The target is a CRM domain-containing protein from Gammaproteobacteria, possibly a single domain of a longer chain. CRM domains are generally known as RNA-binding modules.

Target sequence: MAISNEQRKAYRAIGHQLNPIVTIASNGLTEGVIEELNRALDDHELIKIKVSVGDRELKKEVIAEVLKISKAELVQQIGNTALLIRRNPKAKPNLSNLKRL

The binder is a 124-residue nanobody, starting from: QVQLVESGGGLVQAGGSLTLSCVASGRTDSIYGMGWFRQAPGKEREFVAAILWASGITNYADSVKGRFTISRDDAKNTVYLQMNSLKPEETAVYYCAASTAVTRYDIESNYDYWGQGTQVTVSS

Predicted complex (target, then binder):
């Protein structure tokens, strides 16, 4: 389900404090990176990734493929950084970037 | 392992059309992109078209844009290359290729699996 503008603003506020936890570099989007991405989304729900593939068109293609494969939604993209959300009802509060409080 | 089998090659008149097929088998869940390359006699193998499996994003060599269309059928693990308005200089062996990563689409070394090729001959 698509996130609302209100949710998007809230996620961006949280995301401002996050460091990238997954990097997609010159080897591109590989099975190993996808596994890492899925674990990060399962645990943290809201994550920041860095896409440093050296080509602007490839970066767009990588991000599009990431969203399709992971079923995450794109909250924000600034340069080589993308903020992704995929909710997990079973995420542990001490790991989720959304279940503080 | 992934196996790729091309089909649909043959002889066609200039201006004609031909559809190539490539069937993938084996560990096809490891494939993130597929493409077509071609090699004319005495020339290096060159990129023709590519498609990303999940998103369906397509890319083409400038020389074939508007005439060739790459597509896929997920249920059959098959990629197609529809070639219209064929020119004699497009006579070549056409190879299907598959990549286990989303990388630059026009670089041969980024493709991990290759078919045996199918001959396309375009007569004047």
């Amino acid at each position: 389900m698509a996130i609302s503008n209100e949710q998007r603003k809230a996620y961006r506020a949280i995301g401002h404090q996050l460091n990238p936890i997954v990097t997609i570099a010159s080897n591109g989007l590989t099975e190993g990176v996808i596994e890492e991405l899925n674990r990060a989304l399962d645990d943290h729900e809201l994550i920041k990734i860095k896409v440093s593939v050296g080509d602007r068109e490839l970066k767009k293609e990588v991000i599009a493929e990431v969203l399709k494969i992971s079923k995450a939604e794109l909250v924000q993209q600034i340069g080589n950084t993308a903020l992704l959300i995929r909710r997990n009802p079973k995420a542990k509060p001490n790991l989720s970037n959304l279940k503080r409080l | 392992q992934v196996q790729l089998v091309e089909s649909g090659g043959g002889l066609v008149q200039a201006g004609g059309s031909l559809t190539l097929s490539c069937v993938a088998s084996g560990r096809t869940d490891s494939i993130y992109g597929m493409g077509w390359f071609r090699q004319a006699p005495g020339k290096e193998r060159e990129f023709v078209a590519a498609i990303l499996w999940a998103s369906g994003i397509t890319n083409y060599a400038d020389s074939v844009k508007g005439r060739f269309t790459i597509s896929r059928d997920d249920a059959k693990n098959t990629v197609y290359l529809q070639m219209n308005s064929l020119k004699p200089e497009e006579t070549a062996v056409y190879y299907c290729a598959a990549s286990t990563a989303v990388t630059r689409y026009d670089i041969e070394s980024n493709y991990d699996y290759w078919g045996q090729g199918t001959q396309v001959t375009v007569s004047s």

The site combines helical target residues (E31, I34, E57, L58, E61, V62, A64, E65, K68 and I69) with loop residues (S26 to T30, and D55). Numbering runs sequentially along each chain and follows no antibody scheme. All structures and binding outcomes here are computed, and none has been measured.

In the starting model, Y32 of CDR1 rests on target T30, E31, I34 and I69. CDR2 residues L52, A54, S55, I57 and N59 gather around target E61 and E65. In CDR3, A101 lies against target T30, while V102 makes a backbone hydrogen bond with target L29. Each mutant is compared with the baseline, the best design so far, and is carried forward only if it does better.

Introduce I107→V and the prediction is a decline in binding. I107, in CDR3, has no steady contact with the target, yet with one carbon fewer the nanobody can no longer be placed reliably. The contacts do not explain this, though the isoleucine may help support its own loop.

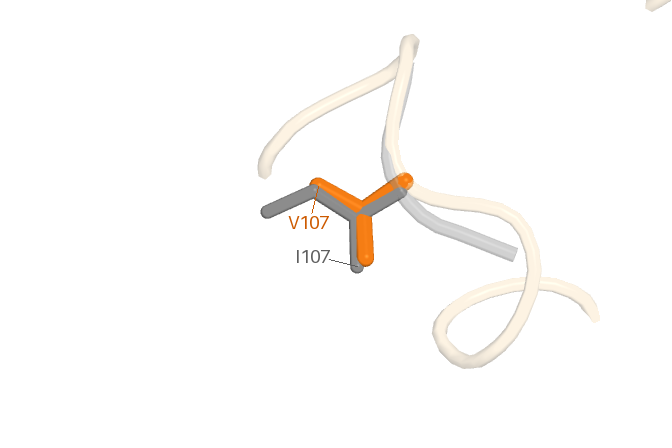
I107→V, with no target residue near enough to draw; close-ups show the old side chain in gray, the new in orange and target residues in blue. Throughout, dashed lines are the polar contacts of just the one model drawn; the text follows the consensus of the predictions, so the two can differ.

In the L52→G mutant, predicted recognition of the target is essentially intact. CDR2 loses the leucine's packing on target E61 and E65, but its neighbors adjust. Binder S55 now lies against E61, and binder Y32 leaves target T30, E31 and I69 to pack on and hydrogen-bond with E65. These gains may offset the losses, and the baseline keeps L52.

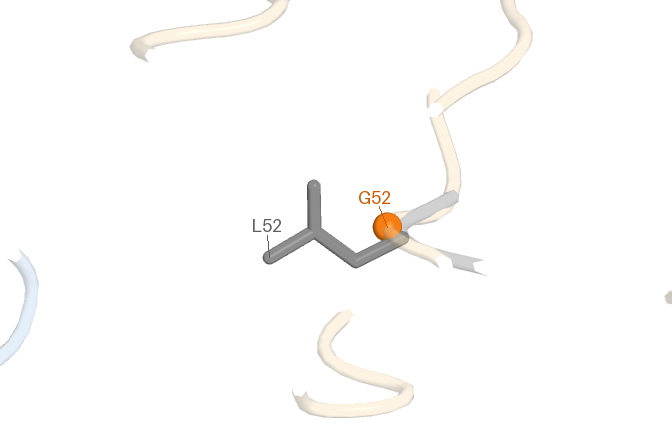
L52→G, with the old binder laid onto the new pose and no target residue near enough to draw.

Modelled binding after E108→A is far worse than that of the baseline. This CDR3 glutamate makes no lasting contact with the target, but the alanine mutant finds no dependable pose. A role within the nanobody is possible, although the contacts leave the cause open.

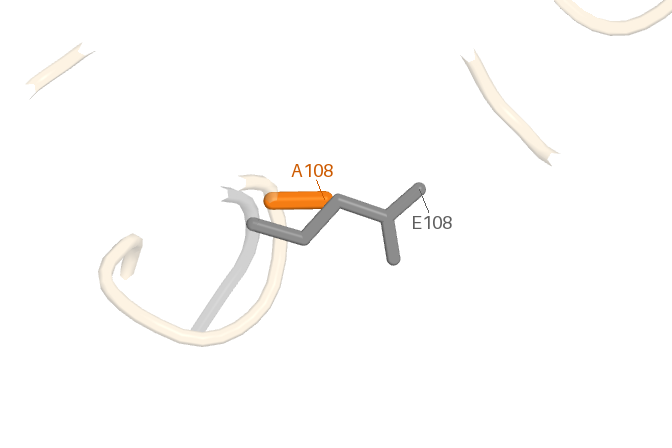
E108→A laid onto the earlier pose, with no target residue near enough to draw.

V102→I appears, in the prediction, to impair binding severely. Besides its backbone bond, this CDR3 valine fits against target L29, V62 and E65. Isoleucine is similarly hydrophobic and branched, yet gives no convincing complex, which suggests that there is little spare room.

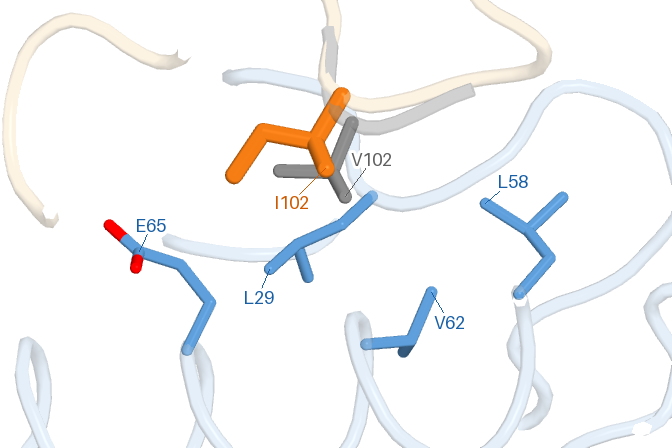
V102→I beside target L29, L58, V62 and E65.

Introduce R104→Y and computed binding falls steeply. The CDR3 arginine only grazes target L58, and with tyrosine the placement becomes uncertain. The swap removes a flexible cation near an acidic stretch of the target and adds a rigid ring, and either could be responsible.

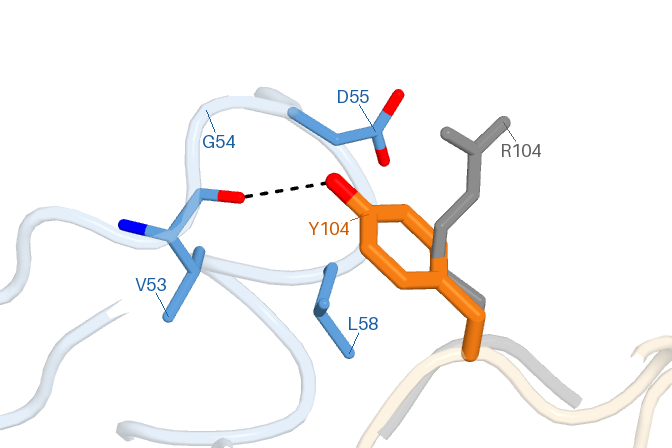
R104→Y beside target V53, G54, D55 and L58.

In the T103→P mutant, predicted recognition is much poorer. T103 of CDR3 brushes target N27, G28 and L58, whereas the proline version has no well-defined pose. Threonine may help shape the backbone next to binder V102, a role that proline, lacking both the hydroxyl and the amide hydrogen, might not fill.

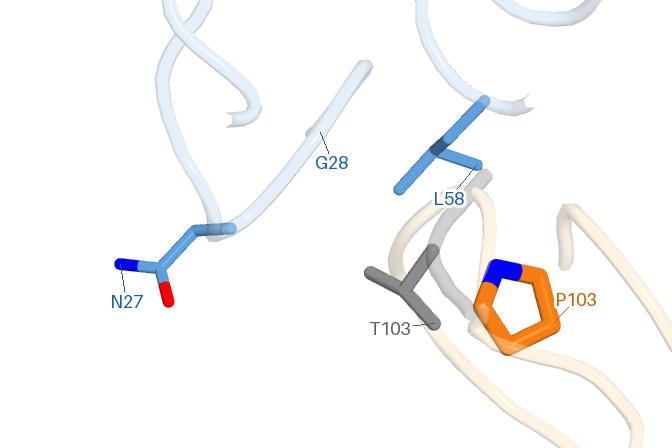
T103→P beside target N27, G28 and L58.

Expected binding after T103→Y is also far below the baseline. The light touch on target N27, G28 and L58 gives way to an unresolved complex. Tyrosine retains a hydroxyl, so that group alone does not seem enough to replace a compact, branched threonine.

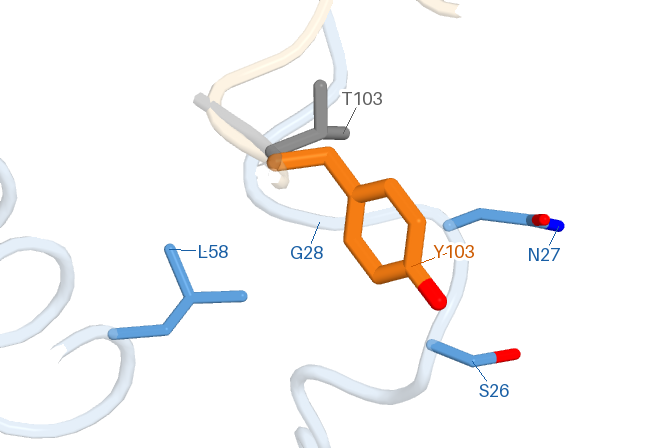
T103→Y beside target S26, N27, G28 and L58.

W53→H is predicted to improve binding, and it enters the baseline. Both rings at this CDR2 position just skim target E65. Elsewhere, binder Y32 loses its packing on target T30, and binder A54 its packing on E65. A smaller, more polar ring may suit the acidic surroundings, but no new contact accounts for the gain.

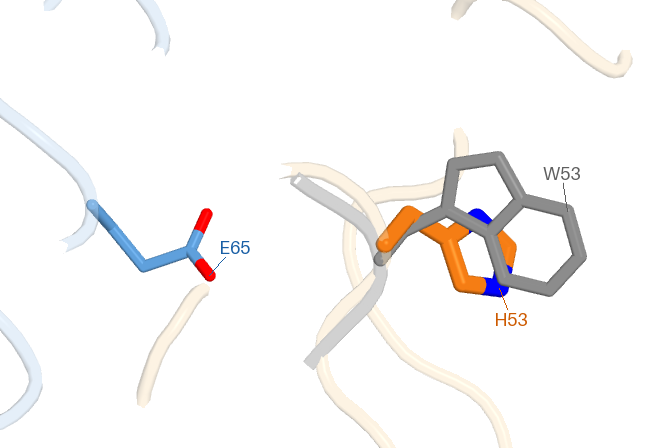
W53→H beside target E65.

Introduce S55→R and the model gives a large decline in binding. This CDR2 serine packs on target E65 and hydrogen-bonds to it through both backbone and side chain. Arginine instead forms a salt bridge with target E57, lies along K60, E61 and A64, and makes its backbone bond to E61. Binder A54 also bonds to E61 and leaves target I69. CDR2 seems to slide along the helix, and the new salt bridge apparently cannot make up for the lost hold on E65.

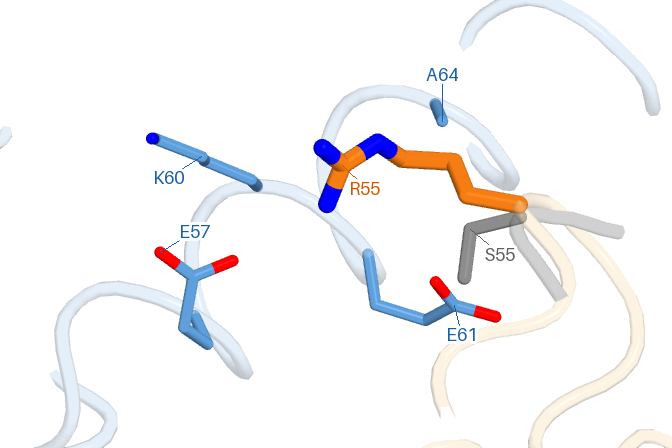
S55→R with target E57, K60, E61 and A64, the old binder laid onto the new pose.

In the V102→Y mutant, computed recognition is far poorer. No reliable pose remains to preserve the valine's bond to target L29 or its fit against L29, V62 and E65. As with isoleucine, the likely problem is excess bulk in a snug space.

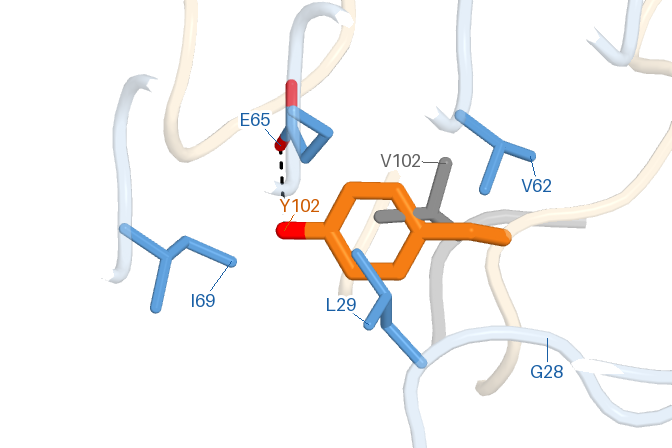
V102→Y beside target G28, L29, V62, E65 and I69.

Predicted binding after T103→G is much worse than that of the baseline. Without the side chain that brushes target N27, G28 and L58, the nanobody again has no settled placement. Crowding cannot explain a loss with glycine, so the three swaps together suggest that threonine helps hold CDR3 in shape.

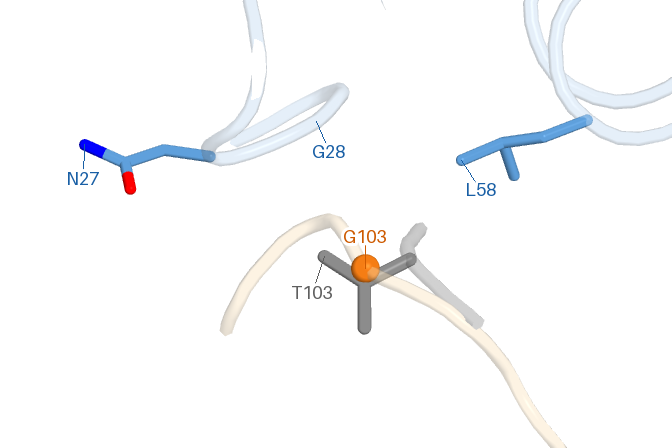
T103→G laid onto the earlier pose, beside target N27, G28 and L58.

A54→W appears to impair modelled binding. In the baseline this CDR2 alanine rests on target I69. Tryptophan keeps that contact and adds packing and a backbone hydrogen bond to target E65, while binder S55 reaches target A64. The added contacts do not explain the decline, though the large ring may be awkward to accommodate.

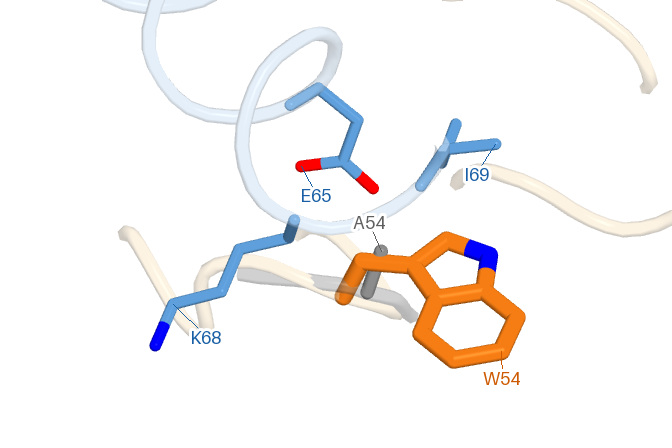
A54→W beside target E65, K68 and I69.

Introduce A101→R and predicted binding improves, so the baseline now carries W53→H/A101→R. Alanine and arginine at this CDR3 position both lie against target T30, and no salt bridge appears. The longer side chain may cover T30 better, or its charge may suit the acidic site, but the contacts do not settle this.

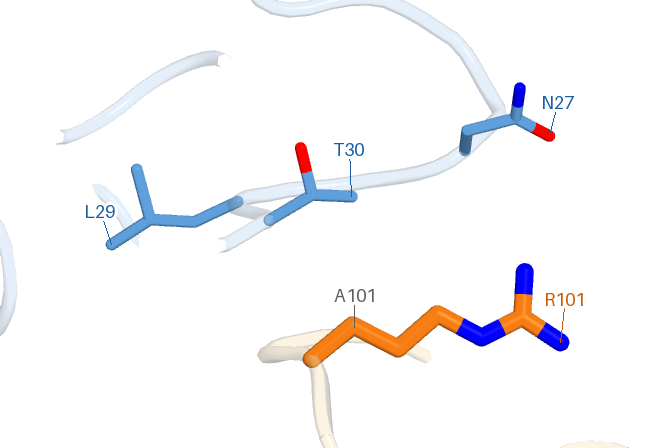
A101→R beside target N27, L29 and T30.

In the R104→F mutant, expected recognition is much poorer. The arginine's glancing contact with target L58 is replaced by no trustworthy pose. Phenylalanine fares as tyrosine did, so the tyrosine hydroxyl is unlikely to have been the problem.

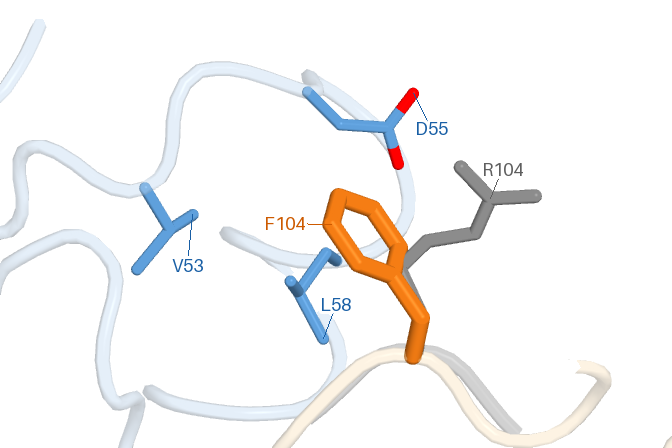
R104→F laid onto the earlier pose, beside target V53, D55 and L58.

Computed binding after G56→Y is worse than that of the baseline. The CDR2 glycine lightly meets target E65, while tyrosine makes no steady contact, although binder A54 regains its packing on E65. Glycine can adopt backbone angles that other residues resist, which may matter here.

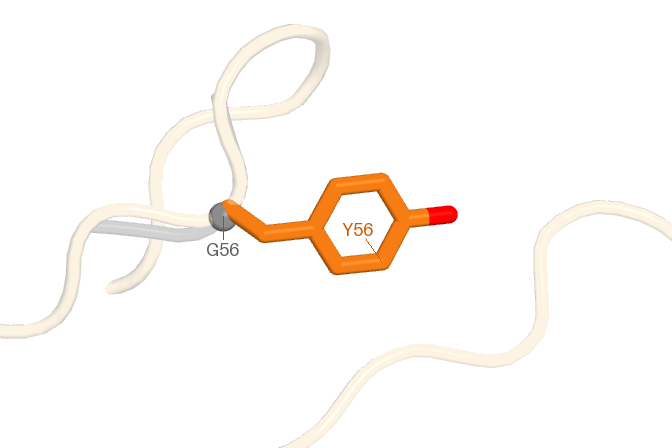
G56→Y, with no target residue near enough to draw.

R104→W is predicted to impair binding greatly. The arginine only skims target L58, yet tryptophan leaves the complex poorly defined. A larger hydrophobic surface near that leucine does not seem to substitute for arginine's charge or flexibility.

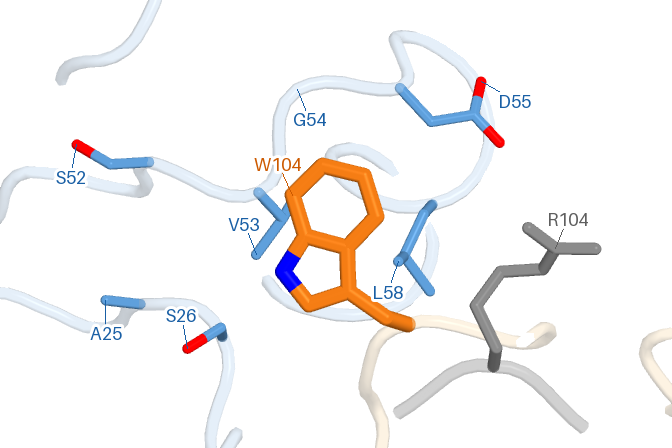
R104→W beside target A25, S26, S52, V53, G54, D55 and L58.

Introduce L52→A and modelled binding drops sharply. The CDR2 leucine packs on target E65 in this baseline, and alanine yields no credible pose. Since glycine was tolerated here, lost bulk alone is not an explanation. The baseline has since acquired W53→H/A101→R, so the difference could lie in the background or in the substitute itself.

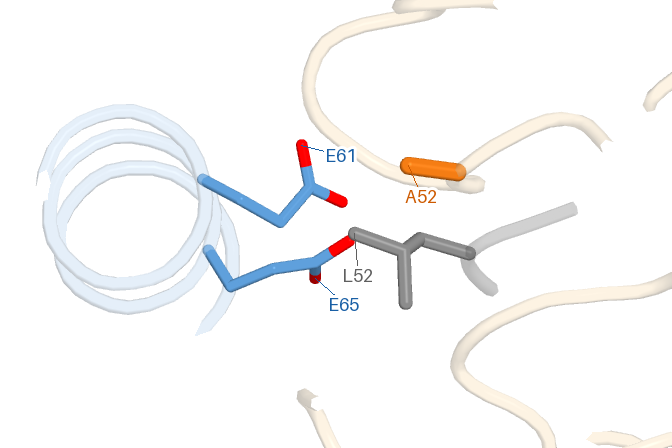
L52→A beside target E61 and E65.

In the G33→R mutant, predicted recognition is far better, and the swap joins the baseline. The CDR1 glycine had no steady target contact, whereas arginine forms a salt bridge with target E61. Binder Y32 also gains packing on target L29, binder L52 returns to E61, and binder H53 makes a backbone hydrogen bond to target E65. Unlike S55→R, this swap adds a charge pair without giving up the bonds to E65, which probably accounts for the benefit.

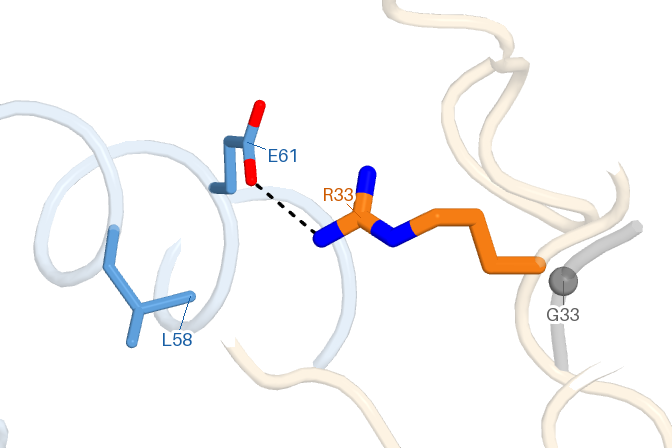
G33→R beside target L58 and E61.

Predicted binding after R104→W, retried with R33 in place, is far worse than that of the baseline. The arginine now grazes target D55 as well as L58, and tryptophan again gives no dependable placement. The added salt bridge does not rescue the swap, and because only aromatic replacements were tried, lost charge cannot be separated from added bulk.

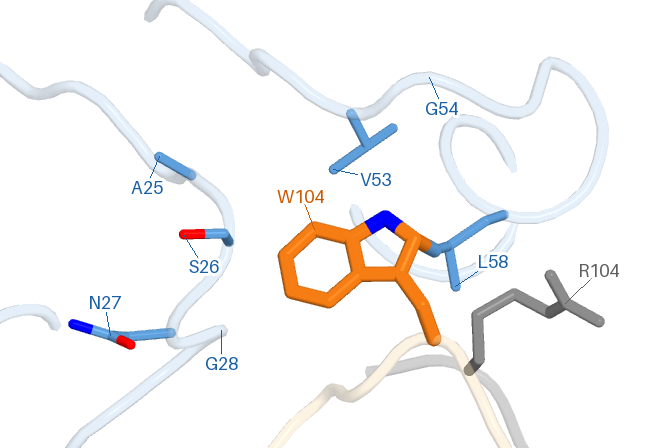
R104→W beside target A25, S26, N27, G28, V53, G54 and L58.

The best design overall is G33→R/W53→H/A101→R, predicted to bind far better than the starting nanobody. Its interface is modelled with confidence and also includes a salt bridge from the unchanged binder R27 to target E31.

Final sequence: QVQLVESGGGLVQAGGSLTLSCVASGRTDSIYRMGWFRQAPGKEREFVAAILHASGITNYADSVKGRFTISRDDAKNTVYLQMNSLKPEETAVYYCAASTRVTRYDIESNYDYWGQGTQVTVSS

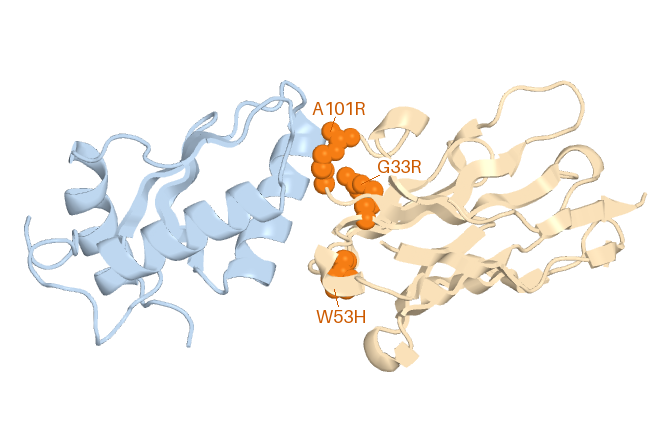
The final complex, with the target pale blue, the binder pale orange and side chains that differ from the start as orange spheres.

For this target, the predictions favor a binder that engages both helix glutamates, E61 and E65. E61 pairs with an arginine at binder position 33, supported by a hydrogen bond from N59 and packing from L52 and I57. E65 takes backbone bonds from binder H53, A54 and S55, plus the serine hydroxyl, and the models prefer to keep positions 54 to 56 small. The neighboring hydrophobic surface suits binder Y32 against target L29, I34 and I69, and a valine at 102 against target L29 and V62, with its backbone bonded to L29. Histidine is favored over tryptophan at 53, and arginine over alanine at 101.

The predictions disfavor enlarging V102, replacing T103, putting aromatics at 104, and trading the bonds of S55 for a salt bridge farther along the helix. Trimming L52 is risky, and I107 and E108 are best kept despite making no steady contact. Positive charge is expected to help where it adds to the existing hold on the target without displacing it.